A minibinder series against a streptococcal DUF4825 domain

A protein surface rich in polar groups is awkward to bind, because water already satisfies those groups and a partner must replace the hydrogen bonds it displaces. The site on this target, a DUF4825 domain-containing protein from Streptococcus, posed that problem. It combined a strand bearing both charged and hydrophobic side chains, loops containing aspartates, and a pair of helical asparagines.

The target sequence was: MKHQFKRIILMIFPTTIFLFACQPAKNEMDSLEQYRTEYIGDNNNVVKIASLQDYPAGYTYDHIEIRSDEEPYELIIYLKVTEMPDSDYLDLEQNSNSIFDLIANLGKVTFINEETQKEIVSYNKE

The starting minibinder, 69 residues long, was: PPAGWEVKLDSEDPANGRYVFRVVRKGEPPSPSQPSITVNIDEQGRKTYRFDGDANLNDYQDAIYQQLQ

Modelled complex:
């Protein structure tokens, strides 16, 4: 048994505990990097990128569709939208920026309310 | 496509522009348990792709295009 050395880490605990507290959030943000892809047609990675986004409260990922016959290549993300407080309507721009960064040949992202089939918003890559 | 794999048309509804392809090992018939790529073609001829199971569009898109000729 040996591995002793959780107990020594605990003895240095003021410093070590601070370091542990700083690490978890960074690991979650790095988890999408493993799915980075050059191509929208890599739909298994694209699904992971779209489904594992940290969406604003009230949005839940449902599924995607892809348009890739001609540029701009478009990712269509269907979200279930629950009742949200009127005072705090959140936008999806930060999610779209993450998606554009992670999918190199993507030119357009469109978010659709899955229940109504109406577009929530779309973003074009700059 | 990956060696030993192909796509086969499983069902079609040309009136609504809908075509379901199954990802199968060569020589196997299509079945509902296999991964699928569904193509919807609108009135302007634009294709939208949906997926069920573990099917990579990059591996099969050209074969799908050829079968839809």
């Amino acid at each position: 048994m040996k591995h002793q050395f959780k107990r020594i880490i605990l003895m240095i605990f003021p410093t070590t505990i601070f370091l542990f507290a700083c690490q978890p959030a960074k690991n979650e943000m790095d988890s999408l990097e493993q799915y980075r892809t050059e191509y929208i047609g890599d739909n298994n990675n694209v699904v992971k990128i779209a489904s594992l986004q940290d969406y604003p409260a009230g949005y839940t990922y449902d599924h995607i569709e892809i348009r890739s016959d001609e540029e701009p290549y478009e990712l269509i993300i269907y979200l279930k939208v629950t009742e949200m407080p009127d005072s705090d309507y959140l936008d999806l721009e930060q999610n779209s920026n993450s998606i554009f960064d992670l999918i190199a040949n993507l030119g357009k992202v469109t978010f659709i309310n899955e229940e109504t089939q109406k577009e929530i918003v779309s973003y074009n890559k700059e | 496509p990956p060696a030993g794999w192909e796509v086969k048309l499983d069902s079609e509804d040309p009136a609504n522009g809908r075509y379901v392809f199954r990802v199968v090992r060569k020589g196997e018939p299509p079945s509902p348990s296999q991964p699928s790529i569904t193509v919807n073609i609108d009135e302007q001829g634009r294709k939208t792709y949906r997926f069920d199971g573990d099917a990579n569009l990059n591996d099969y898109q050209d074969a799908i295009y050829q079968q839809l000729q």

All structures and changes in binding described here were computed, and none was measured at the bench. Each candidate was made from the working design, the best one up to that point, and compared with it. Edits always refer to binder residues.

At the start, the binder's fourth strand, Arg46 to Phe51, lay against the target strand containing Glu65, Ile66 and Arg67. The binder's following loop and helix reached the target's Gly41, Asn43, Asn44 and Ser68.

The first candidate, Lys47→Ile + Phe51→Asp, had a much lower predicted affinity. Lys47 had formed a salt bridge with the target's Asp69, while Phe51 had rested against the target's Asn43 and Ile66. The model could not place the variant reliably. Losing a charge pair and putting a carboxylate beside a hydrophobic side chain were both plausible costs.

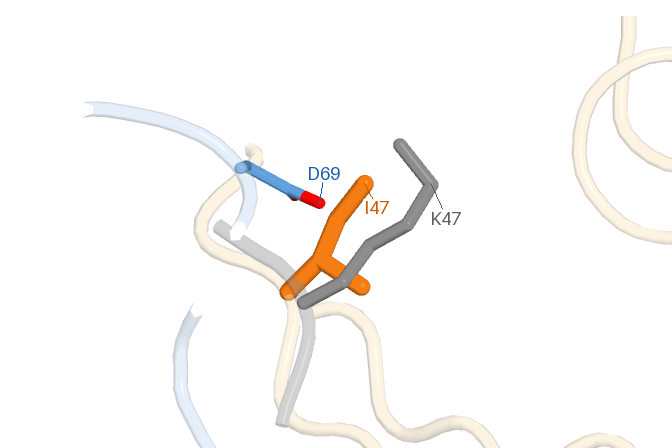
Lys47→Ile is shown near target Asp69, with the variant laid onto the earlier pose, the old side chain gray, the new one orange and the target blue. The close-ups each come from a single predicted structure, whose polar contacts are dashed; the discussion ignores those that don't recur across predictions.

Leu57→Arg + Gln61→Met made the binder far less likely to bind, by the model. Leu57 had sat against the target's Gly41 and used its backbone to hydrogen-bond with Gly41 and Asn43, and Gln61 had bonded to the target's Ser68. No dependable complex emerged. Arginine may have fitted poorly where the backbones met, and methionine lacked glutamine's hydrogen-bonding amide.

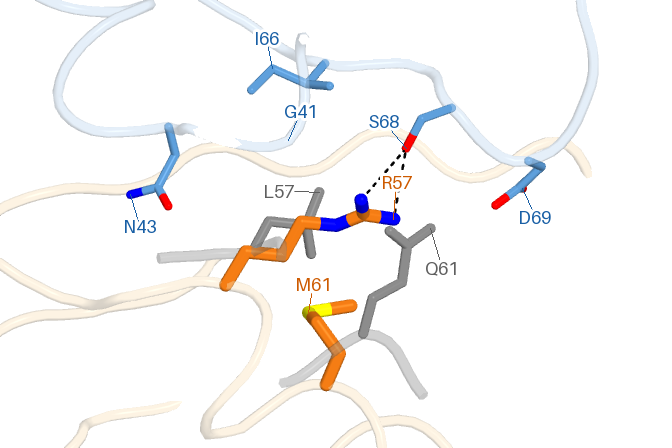
Leu57→Arg + Gln61→Met is shown with target Gly41, Asn43, Ile66, Ser68 and Asp69.

Asp54→Ser + Gln61→Asn was expected to reduce affinity. Asp54 had hydrogen-bonded to the target's Asn44, and serine still reached that residue through its backbone. Asn61, one methylene shorter than glutamine, made no lasting contact, which suggested that its amide fell short of the target's Ser68. The binder's Thr48 also lost its hydrogen bond to the target's Arg67.

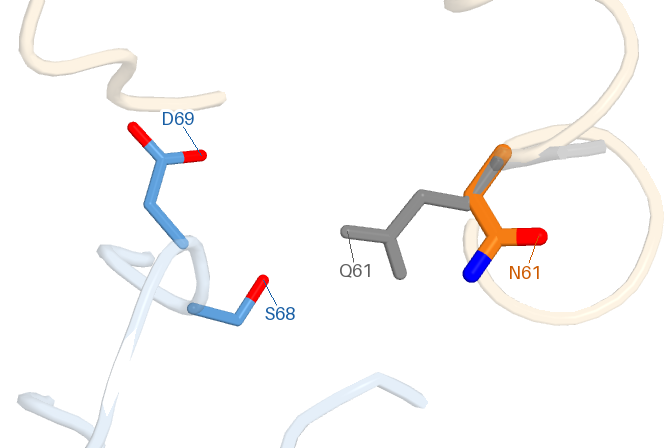
Gln61→Asn is shown with target Ser68 and Asp69.

With Arg46→Ser + Leu57→Arg, predicted affinity was far lower. Arg46 had been close to another positive charge, the target's Arg67, so serine might have eased a repulsion, yet the variant's placement was uncertain. Arg57 had now appeared in two poor candidates, casting suspicion on the loss of leucine beside the target's Gly41, although neither isolated that edit.

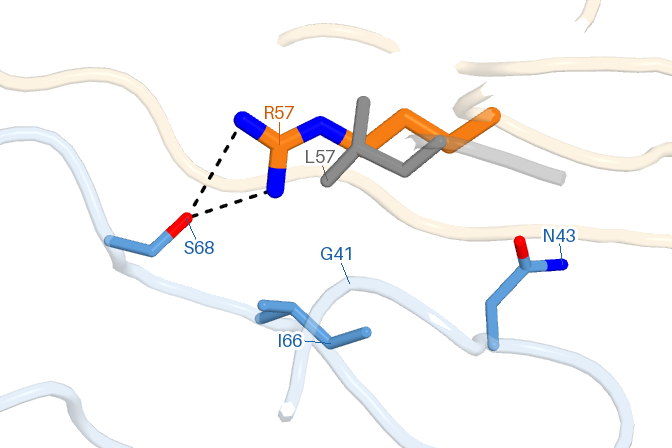
Leu57→Arg is shown with target Gly41, Asn43, Ile66 and Ser68.

Lys47→Arg + Gln61→Arg was expected to reduce affinity sharply. Arg47 still lay against the target's Asp69 but lacked lysine's salt bridge and the backbone hydrogen bond, so conserving charge had not conserved the interaction. Arg61 only grazed the target's Ser68, where glutamine had made a hydrogen bond. The bond from binder Thr48 to target Arg67 disappeared as well.

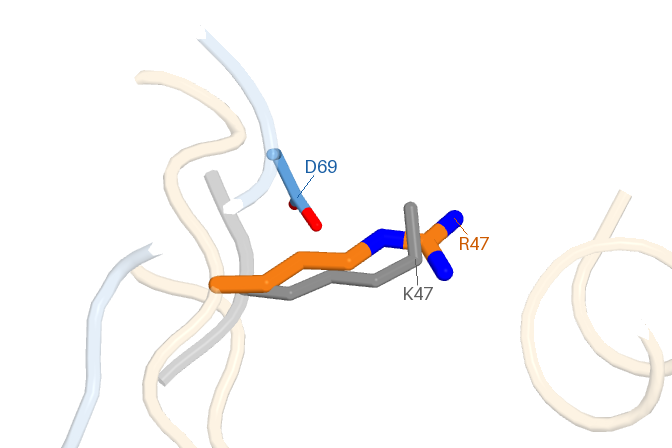
Lys47→Arg is shown beside target Asp69.

For Arg46→Leu + Phe51→Val, predicted affinity was higher. Leu46 settled against the target's Arg67, replacing an encounter between like charges. An arginine has a hydrocarbon stem beneath its charged tip, so a nonpolar neighbour can use it as a contact surface. Val51 kept the contact with the target's Asn43 but gave up phenylalanine's reach to Ile66. Relief of repulsion was an attractive explanation, though the contributions could not be separated. Both edits were carried forward into the working design.

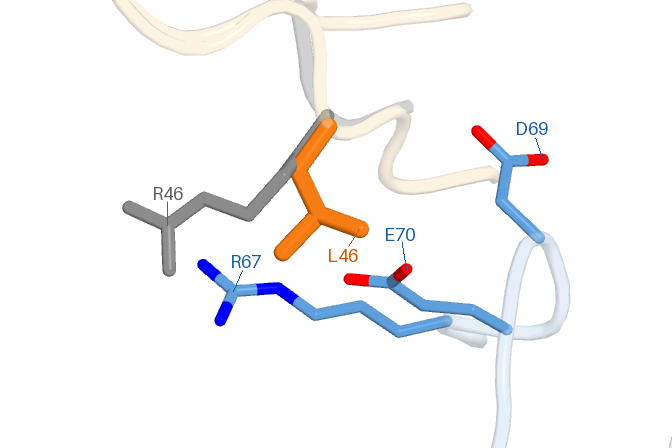
Arg46→Leu is shown with target Arg67, Asp69 and Glu70.

The candidate carrying Tyr49→Lys + Asn58→Tyr was much less likely to bind, by the model. Both original residues had made backbone-to-backbone hydrogen bonds, Tyr49 with the target's Ile66 and Asn58 with its Gly41, and Tyr49 had also bonded to the target's Asp69. New side chains can disturb the alignment that backbone bonds need, but without a trustworthy structure this remained conjecture.

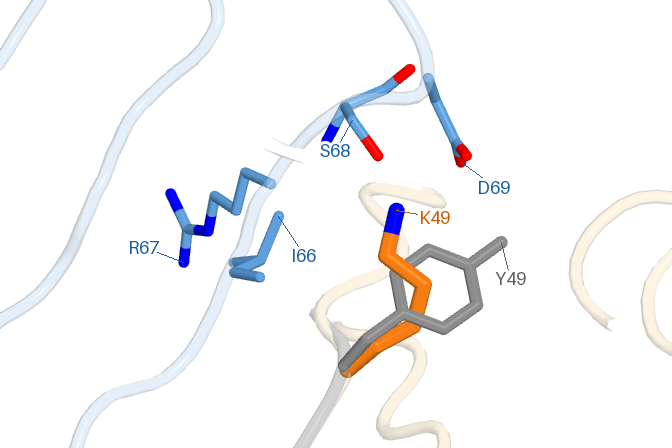
Tyr49→Lys, laid onto the earlier pose, is shown with target Ile66, Arg67, Ser68 and Asp69.

Ala55→Ser + Gln61→Thr lowered predicted affinity. Serine preserved alanine's backbone hydrogen bond to the target's Asn43, whereas Thr61 lost the bond to the target's Ser68 and found no stable substitute. As with asparagine, a polar group on a shorter side chain seemed unable to span the gap.

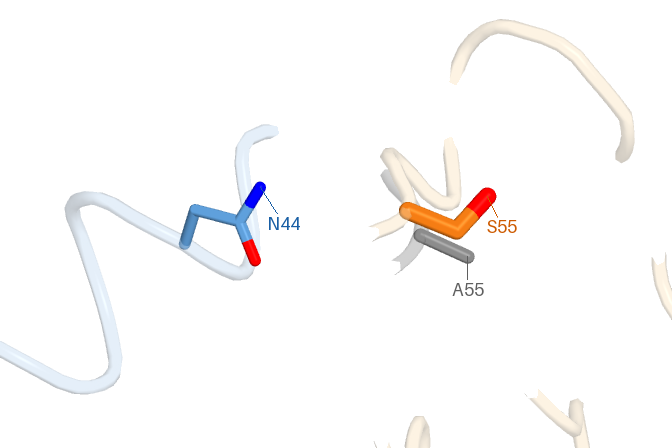
Ala55→Ser is shown near target Asn44.

Arg50→His + Ala55→Gly was expected to reduce affinity greatly. Arg50, originally paired with the target's Glu65, touched and hydrogen-bonded to the target's His63 in the working design. His50 stayed against His63 and bonded to the backbone of target Ile64, and Gly55 kept the backbone bond to target Asn43. However, the binder's Thr48 lost its contact with target Glu65 and its bond to Arg67. The cost may have come from a shifted strand, or from the flexibility glycine gives a loop.

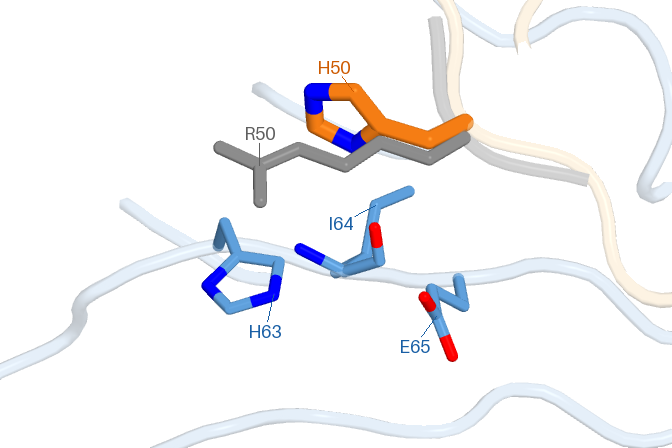
Arg50→His is shown with target His63, Ile64 and Glu65.

After Lys47→Ala + Ala55→Phe, predicted affinity was much lower. The model offered no reliable arrangement of the two chains. Alanine could not replace lysine's salt bridge to the target's Asp69, and a phenyl ring may have crowded the loop where Ala55 had brought its backbone to the target's Asn43.

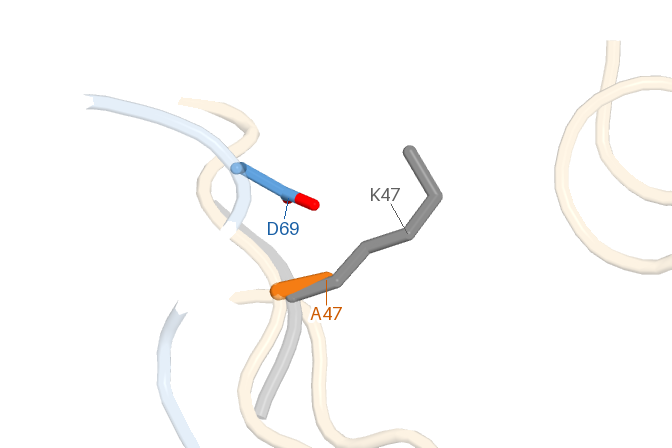
Lys47→Ala is shown beside target Asp69.

Thr48→His + Asn56→Tyr left the binder far less likely to bind, by the model. Thr48 had touched the target's Glu65 and Arg67 and hydrogen-bonded to the latter, while Asn56 had touched and bonded to the target's Asp42. Both edits replaced a compact polar group with a ring, and threonine is also well suited to strands. Crowding was plausible, but the predicted complex was too uncertain to confirm it.

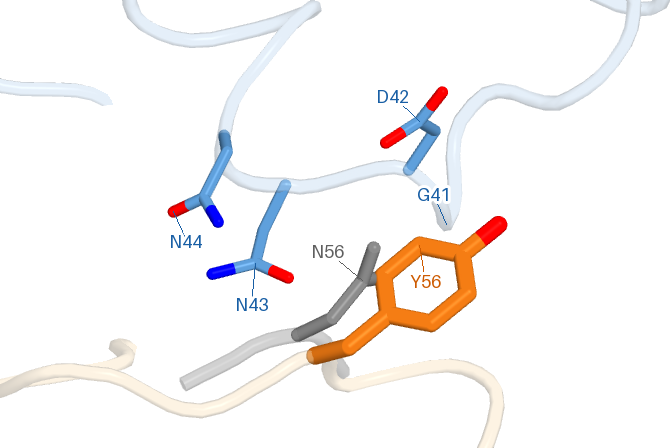
Asn56→Tyr is shown with target Gly41, Asp42, Asn43 and Asn44.

Tyr49→Asn + Arg50→His gave a far lower predicted affinity. These neighbours lay within the binding strand, where Tyr49 had bonded to the target's Ile66 and Asp69, and Arg50 to its His63. The variant had no well-defined position on the target. Asparagine is shorter than tyrosine and less inclined to form strands, which might have loosened the pairing, although His50 had also featured in an earlier large loss.

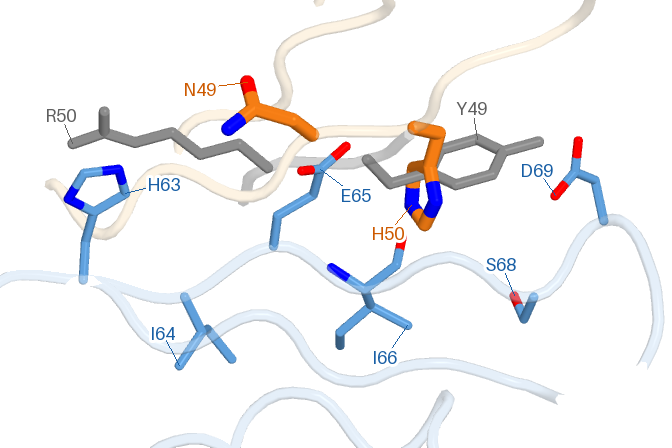
Tyr49→Asn + Arg50→His is shown with target His63 through Ile66, Ser68 and Asp69.

Lys47→Arg + Asn58→Lys was expected to enhance affinity. Lys58 retained asparagine's backbone bond and close contact with the target's Gly41, and added a salt bridge to the neighbouring Asp42. The binder's Gln61 also gained packing against the target's Ser68. Arg47 again touched the target's Asp69 without lysine's bonds, so the new charge pair at the acidic loop was the likelier source of the gain, though it was not tested alone. Both edits joined Leu46 and Val51 in the working design.

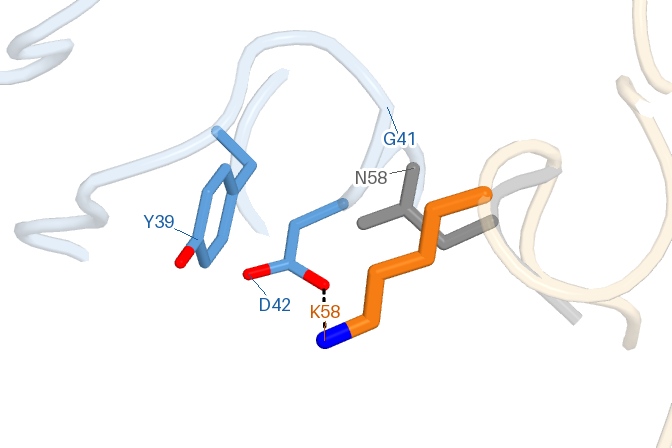
Asn58→Lys is shown with target Tyr39, Gly41 and Asp42.

With Leu57→Ile + Gln61→Met, the model judged binding much less likely. By now Leu57 touched the target's Ile66 as well as Gly41, and Gln61 hydrogen-bonded to the target's Ser68 and Asp69. The variant could not be positioned with confidence. Isoleucine branches nearer the backbone than leucine and may have hindered the backbone bonds there, while methionine could not reproduce the amide's network.

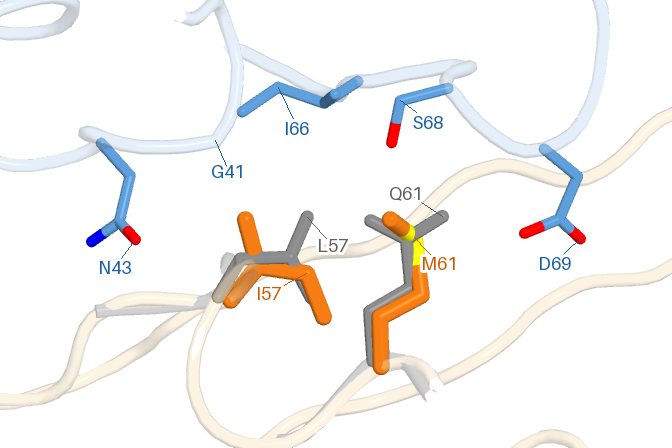
Leu57→Ile + Gln61→Met, laid onto the earlier pose, is shown with target Gly41, Asn43, Ile66, Ser68 and Asp69.

For Leu46→Ala + Ala55→Leu, predicted affinity was far lower. Ala46 no longer reached the target's Arg67, and the binder's Thr48 lost its hydrogen bond to that same residue. Leu55 kept the backbone bond to the target's Asn43. One reading was that Leu46 had helped hold the target's arginine in place, though extra bulk in the binder's loop could also have mattered.

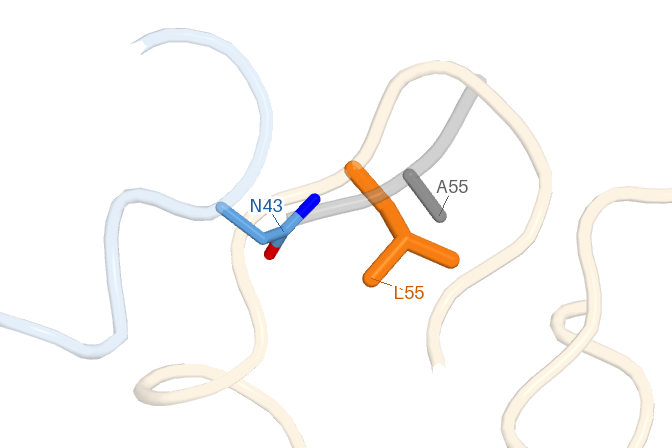
Ala55→Leu is shown beside target Asn43.

Leu46→Arg + Gln61→Phe was expected to reduce affinity by a wide margin. Arg46 restored the like-charge approach to the target's Arg67, whose bond with binder Thr48 was again lost. Phe61 lay against the target's Ser68 and Asp69 but made none of glutamine's hydrogen bonds. Covering polar groups without supplying partners for them probably added to the penalty.

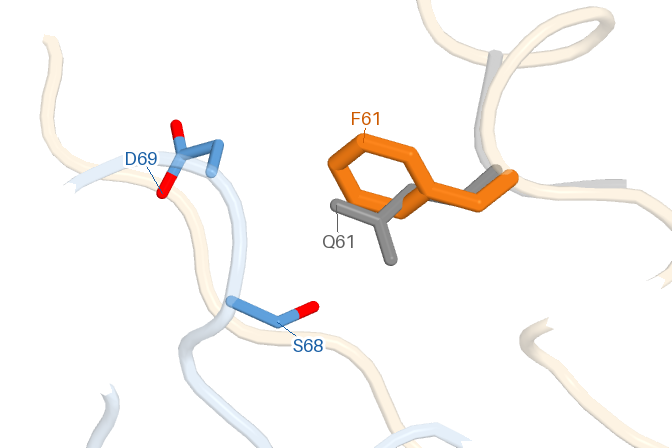
Gln61→Phe is shown with target Ser68 and Asp69.

Arg50→Tyr + Asn56→Arg left predicted affinity about the same. The binder adopted a different pose. Where Arg50 had touched the target's His63, Tyr50 contacted the target's Gly41, Asn43 and Ile66, hydrogen-bonding to the Gly41 backbone and to Asn43. Asn56 had only brushed the target, and Arg56 made no persistent contact. The new contacts apparently offered no net advantage, and the working design was kept.

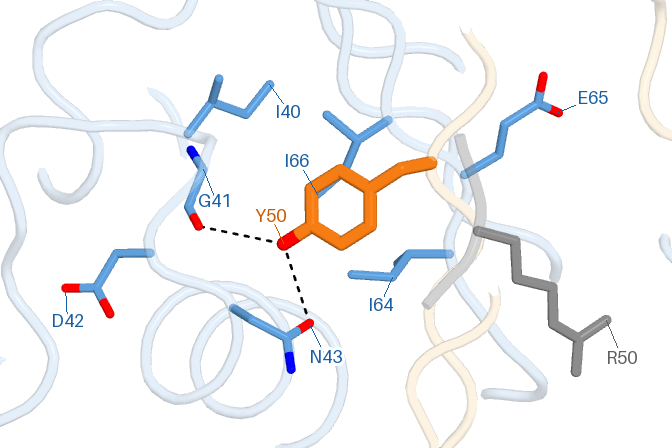
Arg50→Tyr is shown with target Ile40 through Asn43 and Ile64 through Ile66.

Tyr49→Lys + Val51→His made binding far less likely, by the model. The pose changed, and neither new residue held a consistent contact. Tyr49's links to the target's Ile66 and Asp69 were gone, as was Val51's contact with the target's Asn43. Placing a lysine where tyrosine had met an aspartate had not been enough to create a salt bridge.

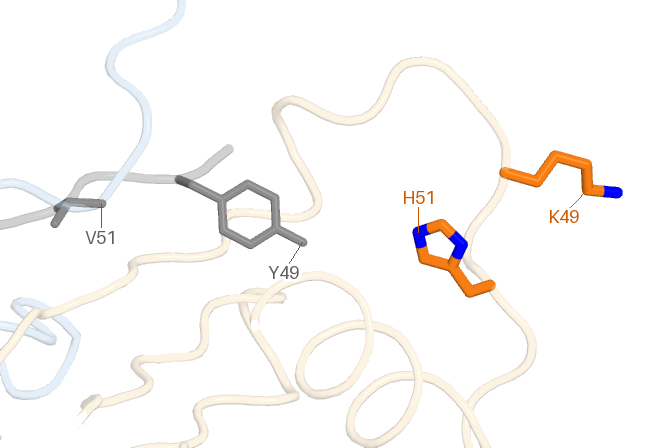
Tyr49→Lys + Val51→His is shown with the old binder laid onto the new pose and no target residue near enough to draw.

With Val51→Met + Ala55→Ile, predicted affinity was lower. Met51 extended valine's contact with the target's Asn43 to Gly41, and both new residues made backbone hydrogen bonds to Asn43, as did the binder's Gly53. Binder Asn56 also met target Tyr39. In exchange, binder Leu46 left target Arg67, binder Leu57 and Lys58 lost backbone bonds to target Asn43 and Gly41 respectively, and binder Asp54 approached the like-charged target Asp42. The local gains seemed to be outweighed by disruption elsewhere.

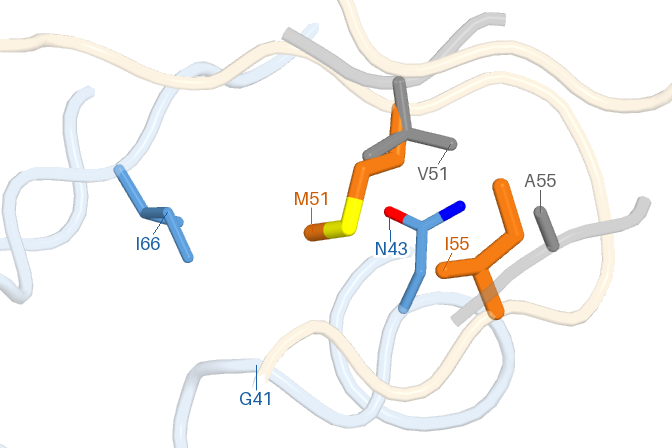
Val51→Met + Ala55→Ile is shown with target Gly41, Asn43 and Ile66.

The best design of the series carried Arg46→Leu + Lys47→Arg + Phe51→Val + Asn58→Lys, and its predicted affinity was much higher than that of the start, with a confidently modelled interface. Its sequence was: PPAGWEVKLDSEDPANGRYVFRVVRKGEPPSPSQPSITVNIDEQGLRTYRVDGDANLKDYQDAIYQQLQ

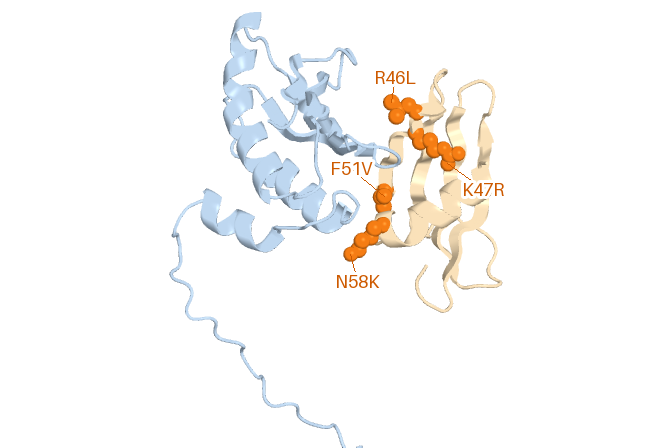
The final complex is shown with the target pale blue, the binder pale orange and the side chains that differ from the start as orange spheres.

The predictions favored a binder that met this target backbone to backbone, through Tyr49 at the target's Ile66 and through Leu57 and Lys58 at its Gly41. Around those anchors, they favored a sizeable nonpolar side chain at binder position 46 against target Arg67, a compact threonine at 48 to bond with that arginine, a positive charge at 58 for target Asp42, and glutamine's long amide at 61 for target Ser68 and Asp69. Lysine or arginine at binder position 47, arginine at 50, valine at 51 and alanine at 55 completed the preferred surface.

Because edits came in pairs, these preferences were inferences. Within that limit, the predictions argued against a positive charge facing the target's Arg67, a carboxylate at binder position 51, bulk at 55, and the tested replacements for the binder's Tyr49, Leu57 and Gln61. They favored added contacts that left the backbone pairing and the binder's Thr48 hydrogen bond intact.